Designing a minibinder against a Hamiltosporidium DUF933 protein

The starting design was a 64-residue, three-helix minibinder set against a DUF933 domain-containing protein from Hamiltosporidium, possibly a single domain of it. All structures and outcomes here were computed, and none was confirmed by experiment.

Target sequence: MVRMGCGVLDLITYFTVGKDEVRSWKIRNKTLLPQAGGVIHTDFEKYFVAAEVFNYKDLHELGSEVEVRKKGKCYTKGKMYVVEDGDIIHFKFNAPKGGGGGKK

Starting binder: SPPYPENPEIMSLVLKLLVKLIDVERQRPENAARVQRRINRAIKQKSPKEKIAAMKAVLKELEQ

Here is the predicted structure of the unmutated complex.
Amino acid sequence: MVRMGCGVLDLITYFTVGKDEVRSWKIRNKTLLPQAGGVIHTDFEKYFVAAEVFNYKDLHELGSEVEVRKKGKCYTKGKMYVVEDGDIIHFKFNAPKGGGGGKK
Amino acid sequence: SPPYPENPEIMSLVLKLLVKLIDVERQRPENAARVQRRINRAIKQKSPKEKIAAMKAVLKELEQ
């Protein structure tokens, strides 16, 4: 008897950097940017606007965040962006309440 | 270009520590939670001087 197929959980990791912490997040491969934000909180998906994204490969290759930004490797991405493994993401969202979220 | 509210040395160290966390996630995922907590303890230090010293210490330990 031959058993075909296996559900392989094809996960990738993206990272967030905040004022006081860094975090890793597991998502399925081929996840769109708003859905990736939804792993953090459902409001990030619901009120998604955009995100600033750079990849750890560029950070590793260029040696510093200053060089990554200087070389134009930090991108603003919209809702159709497919998250890549090693992406470092700063989500921007427009929540209807509170208004204090801060960054442009 | 956007403004940087933090000391540039602090931001550079945070990103270097992030690269180390990424390496741990890919190579030794069972250690990732512990390494993440250690990094975040350093980032949360009270003053810029304390943050820099703690982050440099963690970087040195992770590089062996």
């Amino acid at each position: 008897m031959v058993r075909m197929g296996c559900g392989v959980l094809d996960l990738i990791t993206y990272f967030t950097v905040g004022k006081d912490e860094v975090r890793s997040w597991k998502i399925r491969n081929k996840t769109l940017l708003p859905q990736a934000g939804g792993v953090i909180h459902t409001d990030f998906e619901k009120y998604f606007v955009a995100a600033e994204v750079f990849n750890y490969k560029d950070l590793h290759e260029l040696g510093s965040e200053v060089e990554v930004r200087k070389k134009g490797k930090c991108y603003t991405k919209g809702k159709m962006y497919v998250v890549e493994d090693g992406d470092i993401i700063h989500f921007k969202f427009n929540a209807p309440k509170g208004g204090g979220g801060g960054k442009k | 270009s956007p403004p940087y509210p933090e000391n540039p040395e602090i931001m550079s160290l945070v990103l270097k520590l992030l690269v180390k966390l990424i390496d741990v996630e890919r190579q030794r995922p069972e250690n990732a939670a512990r390494v993440q907590r250690r990094i975040n303890r350093a980032i949360k230090q009270k003053s810029p001087k304390e943050k820099i010293a703690a982050m440099k210490a963690v970087l040195k330990e992770l590089e062996q």

The binder's first helix laid Leu15, Leu18, Val19 and Ile22 on a largely hydrophobic target surface formed by Phe15, Tyr56, Leu59 and Ile88, with the binder's Glu25 and Arg26 adding polar contacts. From the second helix, Gln36, Asn40, Ile43 and Lys44 met the target loop and strand running from Asp20 to Ser24. Each variant mutated the baseline, meaning the best binder so far, and was compared with it.

1. The first variant changed Arg26 to Leu. The arginine had packed against the target's Tyr56 and hydrogen-bonded to it. Predicted affinity was essentially unchanged, and the baseline stayed. Leucine kept the packing without the hydrogen bond, suggesting that this bond contributed little.

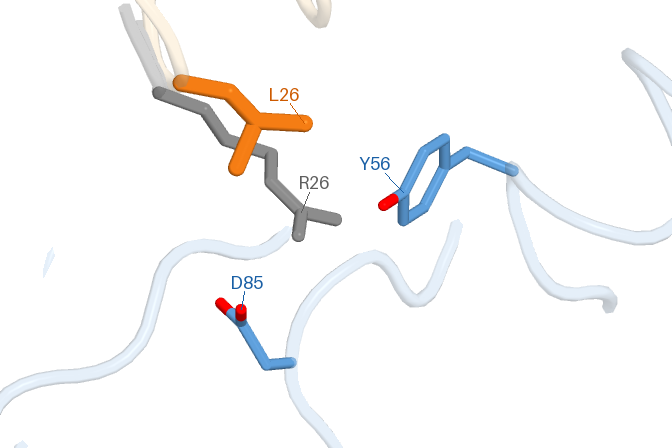
Arg26 to Leu beside target Tyr56 and Asp85, with the old side chain gray, the new one orange and target residues blue. Dashes in these pictures mark polar contacts in a single prediction; the text follows the consensus of the predictions, so the two can differ.

2. Pro5 to Ser, in the N-terminal loop, was paired with Asp23 to Trp, in the first helix. Neither original residue had a consistent target contact. The pair was predicted to be neutral and was not kept. Neither replacement engaged the target either, which probably explains the indifference.

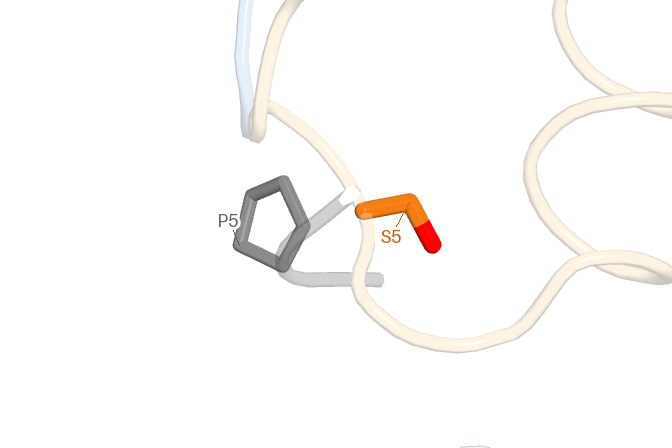
Pro5 to Ser, with the old binder superimposed on the new pose and no target residue near enough to draw.

3. Lys44 to Arg came with Lys51 to Tyr. Lys44 had rested on the target's Asp20, which Lys51, in the third helix, only grazed. This variant ranked far worse. It could not be placed reliably on the target, so contacts offer no explanation. Removing a positive charge near an acidic loop may have hurt, but the two mutations were not separated.

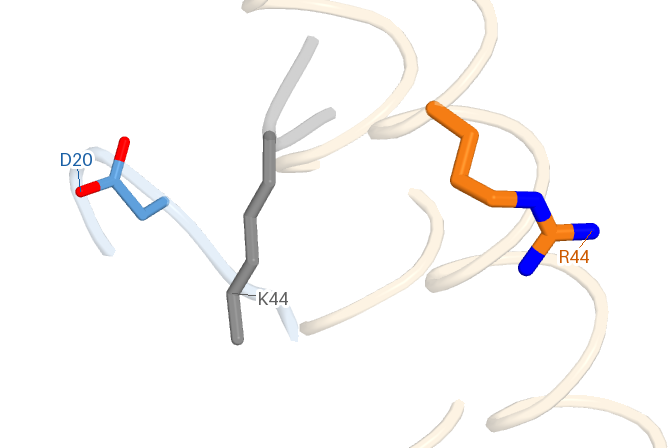
Lys44 to Arg near target Asp20, with the variant superimposed on the earlier design's pose.

4. Next came Leu18 to Tyr and Lys44 to Gln. The leucine had packed against the target's Phe15 and Ile88, and the lysine against its Asp20. Predicted affinity fell, and the binding position became uncertain. A bulky, polar ring might fit poorly in the hydrophobic patch, while glutamine gave up a charge beside the acidic loop; either could have been responsible.

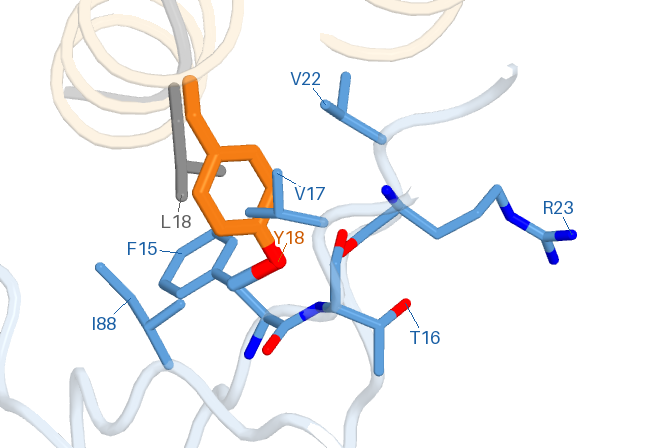
Leu18 to Tyr among target Phe15, Val17, Val22 and Ile88.

5. This variant combined Met11 to Arg with Glu25 to Thr. Met11 had just brushed the target's Glu65. Glu25 had packed on the target's Phe15 and Ser24, hydrogen-bonded to that serine and formed a salt bridge with target Lys26. The ranking hardly moved, leaving the baseline in place. Thr25 made no lasting contact, but the binder's Arg11 formed a salt bridge with target Glu65, and its Tyr4 packed there too. Gains may have offset losses, or Glu25's contacts may have been worth little.

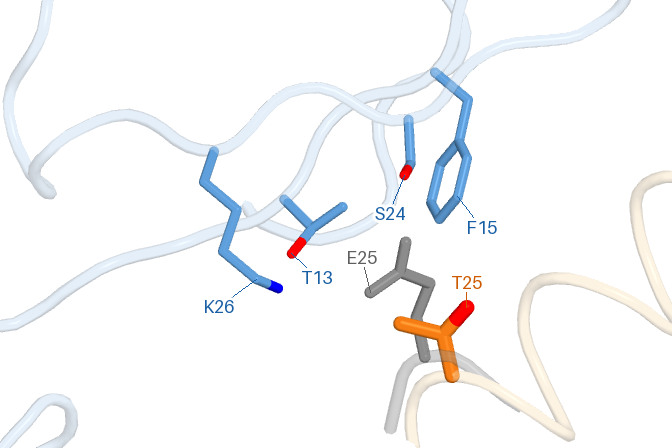
Glu25 to Thr beside target Thr13, Phe15, Ser24 and Lys26.

6. Val19 to Thr was tested with Glu25 to Asp. The valine had sat on the target's Leu59, and the glutamate against its Phe15, Ser24 and Lys26. Predicted binding was about as strong as before, so neither mutation was adopted. Thr19 packed on target His60 instead, while Asp25 kept the Lys26 salt bridge and hydrogen-bonded to target Thr13. Apparently one set of contacts had replaced another of similar value.

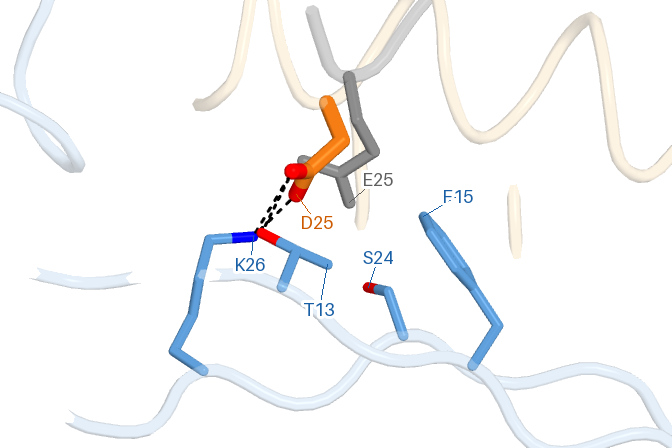
Glu25 to Asp beside target Thr13, Phe15, Ser24 and Lys26.

7. Glu25 to Met was combined with Lys44 to Arg, altering the residue that bridged to the target's Lys26 and the one resting on its Asp20. Predicted affinity rose sharply, and this variant became the baseline. Met25 packed on target Phe15 and Ser24 without the former polar bonds. Arg44 still lay on Asp20, but also hydrogen-bonded to its backbone and formed a salt bridge with target Glu21. The binder's Gln36 left target Arg23 and moved its backbone hydrogen bond from Ser24 to Val22. Methionine plausibly suited the aromatic surface and arginine the acidic loop, though the credit cannot be divided. Arg44's presence here suggests that Tyr51 was the liability in variant 3.

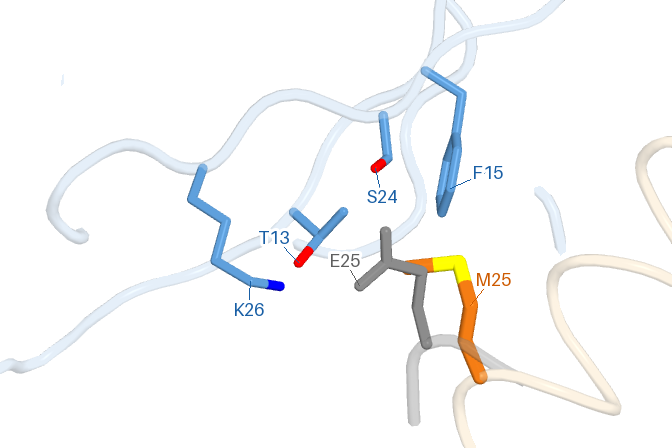
Glu25 to Met beside target Thr13, Phe15, Ser24 and Lys26.

8. A single mutation, Pro2 to Asn, replaced a loop residue that had only marginal contact with the target's His90. It was predicted to be deleterious and was dropped. Asn2 both packed against His90 and hydrogen-bonded to it, so the contacts do not explain the result. Proline's rigidity may have helped organize the loop.

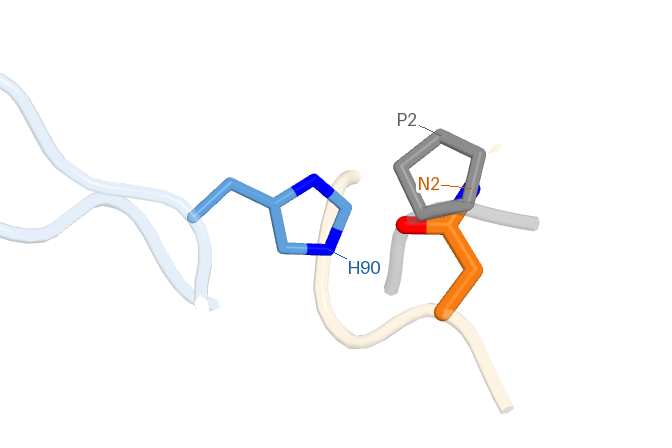
Pro2 to Asn near target His90.

9. Asn40 to Gln lengthened a side chain that had packed on the target's Glu21 and hydrogen-bonded to the backbone of its Val22. Predicted binding was weaker. Glutamine preserved both interactions, but the binder's Ile43 lost its contact with Glu21. The shorter amide probably let the second helix sit more snugly.

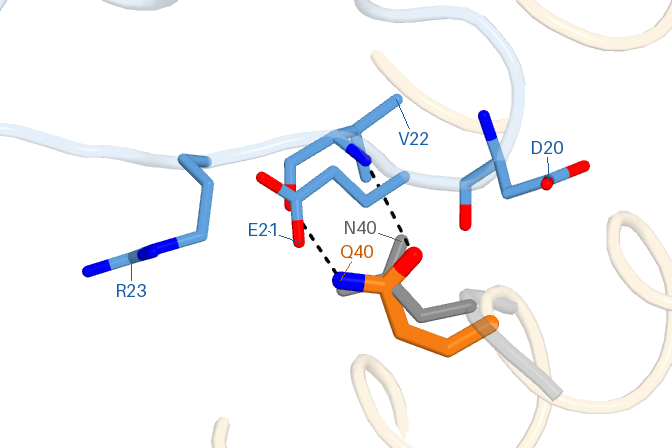
Asn40 to Gln beside target Asp20, Glu21, Val22 and Arg23.

10. Gln36 to Met replaced the other amide that hydrogen-bonded to the backbone of target Val22. The variant ranked better and became the baseline. Met36 packed along the target's Val22, Arg23 and Ser24. The binder's Leu15, Leu18 and Leu21 also gained contacts with target Ile88, Val22 and Phe15, respectively. Broader nonpolar packing seems to have outweighed the lost hydrogen bond.

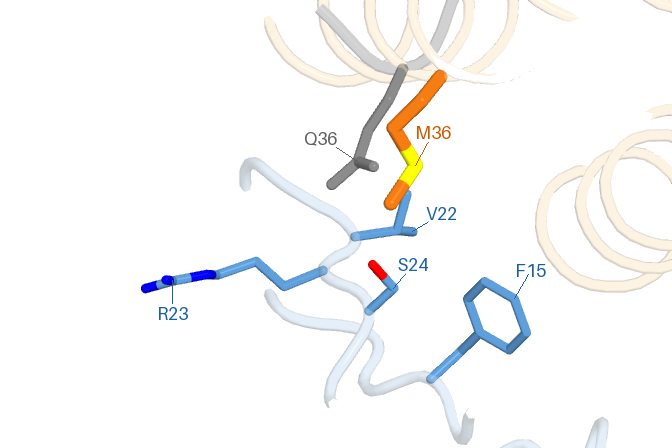
Gln36 to Met against target Phe15, Val22, Arg23 and Ser24.

11. Asp23 to Arg accompanied Lys51 to Gln. In this baseline, Asp23 hydrogen-bonded to the target's Tyr56, and Lys51 formed a salt bridge with its Asp20. Predicted affinity decreased. Arg23 packed on target His60 and Gln51 made no regular contact, so both polar links were gone. The binder's Tyr4 reached target Val17, but its Leu21 and Met36 lost packing. As in variant 3, losing Lys51's charge was a plausible but unisolated cause.

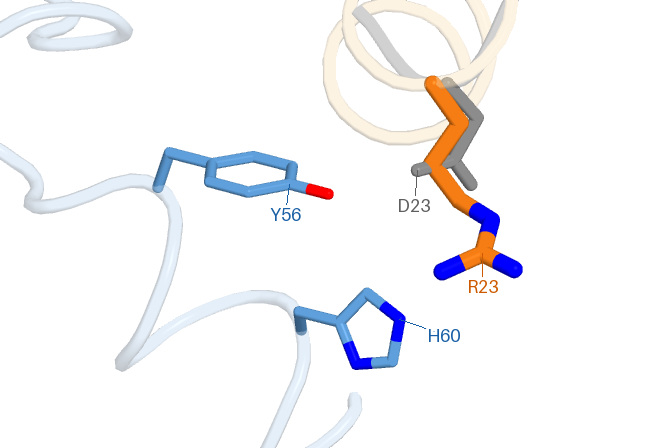
Asp23 to Arg near target Tyr56 and His60.

12. Leu15 to Ala and Met25 to Asp were made together. Leu15 had nestled among the target's Phe54, Leu59, Glu65 and Ile88, while Met25 covered its Thr13 and Phe15. Predicted binding was much weaker. Ala15 reached only Leu59, and Asp25 traded packing for a hydrogen bond to Thr13 and a salt bridge with target Lys26. The binder shifted, losing further packing from its Val14, Val19 and Ile22. The new polar bonds apparently could not compensate for the lost hydrophobic contact.

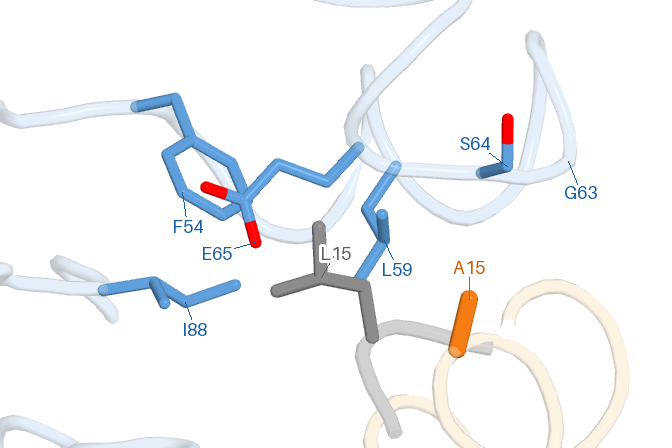
Leu15 to Ala among target Phe54, Leu59, Glu65 and Ile88.

13. Leu15 to Met, made alone, revisited the site lined by target Phe54, Leu59, Glu65 and Ile88. Predicted affinity increased, and the mutation was carried forward. Methionine touched the same residues, perhaps fitting them better with its flexible, unbranched chain. The binder's Ser1, Tyr4 and Met11 gained packing on target Phe91, Val17 and Glu65, respectively, although its Ile43 left target Val22.

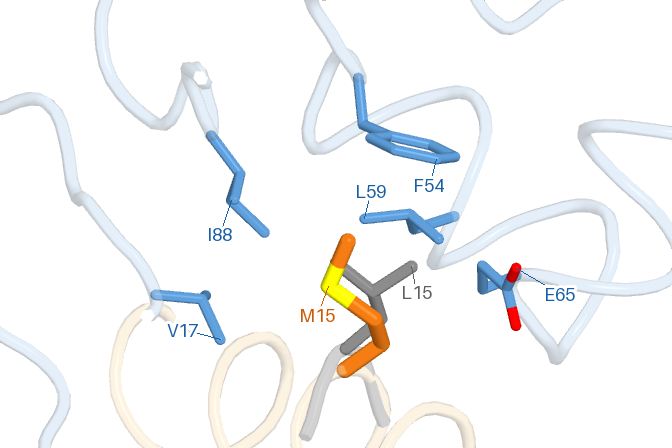
Leu15 to Met among target Val17, Phe54, Leu59, Glu65 and Ile88.

14. Pro5 to Gln was paired with Leu18 to Trp. By now Pro5 lay on the target's Val17 and Gly18, and Leu18 on its Phe15, Val22 and Ile88. The pair was predicted to be strongly deleterious, and no dependable binding arrangement emerged. Tryptophan may have been too large for the site, though losing the proline could also have contributed.

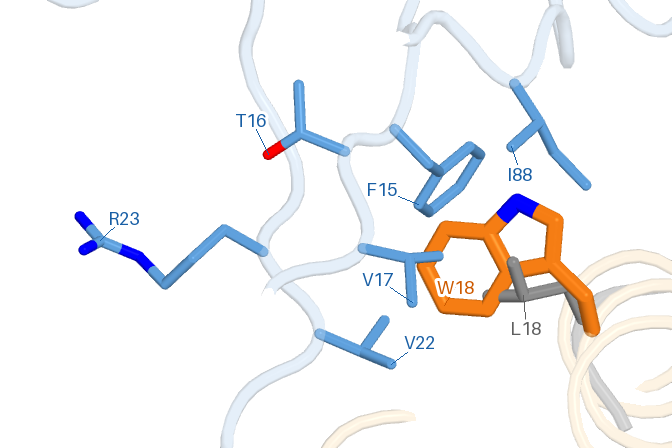
Leu18 to Trp among target Phe15, Val17, Val22 and Ile88.

15. Ser1 to Leu came with Leu18 to Phe. The serine had packed on the target's Phe91 and hydrogen-bonded to its backbone; the leucine lay against target Phe15, Val22 and Ile88. Predicted affinity fell steeply. Leu1 moved to target Phe93, and Phe18 kept leucine's partners while adding target Val17. Despite some new contacts elsewhere, the binder's Val19 lost target Tyr56 and its Arg44 lost the Glu21 salt bridge. Every aromatic tried at position 18 had fared poorly, suggesting crowding, although each came with another mutation.

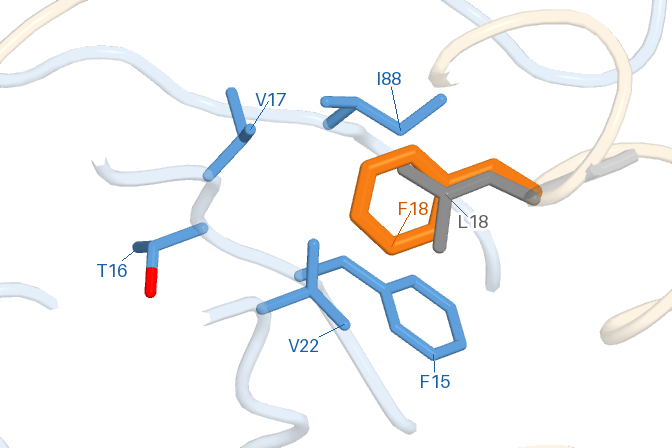
Leu18 to Phe among target Phe15, Val17, Val22 and Ile88.

16. Ile39 to Glu put a charge on a second-helix residue that scarcely reached the target's Val22. The variant ranked worse. Glu39 remained just as peripheral, while contacts shifted elsewhere: the binder's Met15, for example, gained target Val17 but lost Ile88. The cause was probably indirect, perhaps disturbed packing between the binder's helices.

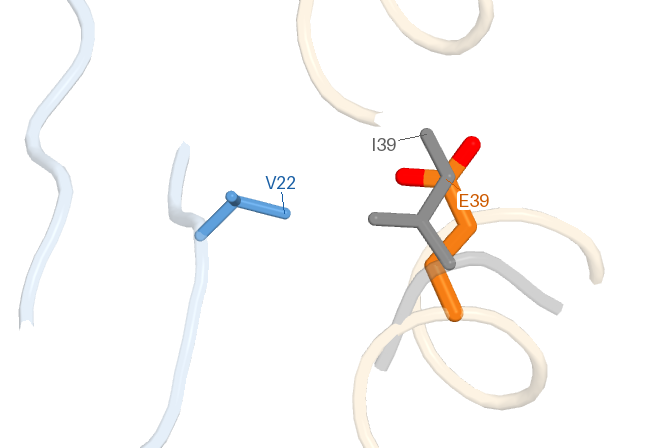
Ile39 to Glu near target Val22.

17. Pro5 to Leu replaced the loop residue lying on the target's Val17 and Gly18. Predicted binding weakened, and the baseline stood. Leu5 only grazed target Arg69, and the binder's Ser1, Tyr4 and Met36 lost packing on target Phe91, His90 and Phe15, respectively. Proline probably held the loop in place once it lay against the target; when serine was tolerated in variant 2, this position had no stable contact to lose.

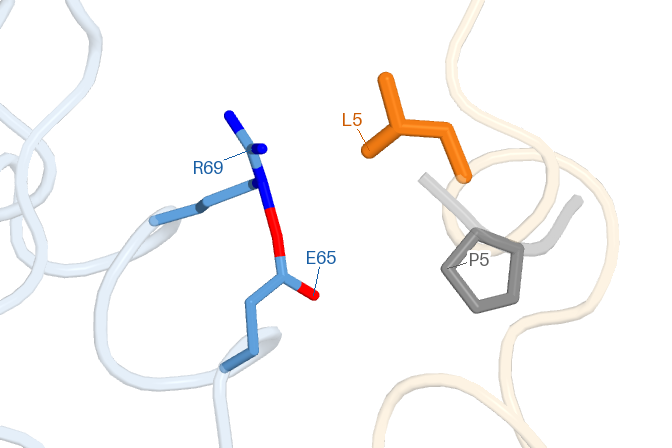
Pro5 to Leu near target Glu65 and Arg69, with the old binder superimposed on the new pose.

The best design was variant 13, carrying Leu15 to Met, Glu25 to Met, Gln36 to Met and Lys44 to Arg. It ranked far better than the start, with a confidently predicted interface.

Final binder: SPPYPENPEIMSLVMKLLVKLIDVMRQRPENAARVMRRINRAIRQKSPKEKIAAMKAVLKELEQ

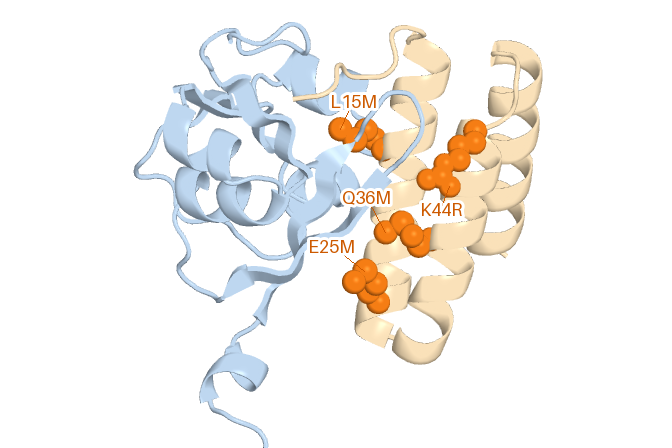
The final complex, with the target pale blue, the binder pale orange and side chains that differ from the start as orange spheres.

The predictions favored broad nonpolar coverage of the target's Phe15, Val22, Phe54, Tyr56, Leu59 and Ile88. This came from flexible methionines at binder positions 15, 25 and 36, alongside Leu18, Val19, Leu21 and Ile22. At the target's acidic Asp20 and Glu21, they favored positive side chains, Arg44 and Lys51, with a short amide, Asn40, bonding to the neighboring backbone. The N-terminal loop did best with Pro2 and Pro5 intact, lying along target Val17, His90 and Phe91.

The predictions argued against lengthening Asn40 or placing an acid at binder position 39. Less certainly, because the evidence came from paired mutations, they disfavored aromatics at 18, alanine at 15, a return to an acid at 25 and uncharged residues at 51. On this target, an added hydrogen bond or salt bridge was no guarantee of stronger predicted binding, and well-fitted hydrophobic packing was the more consistent feature of the improved designs.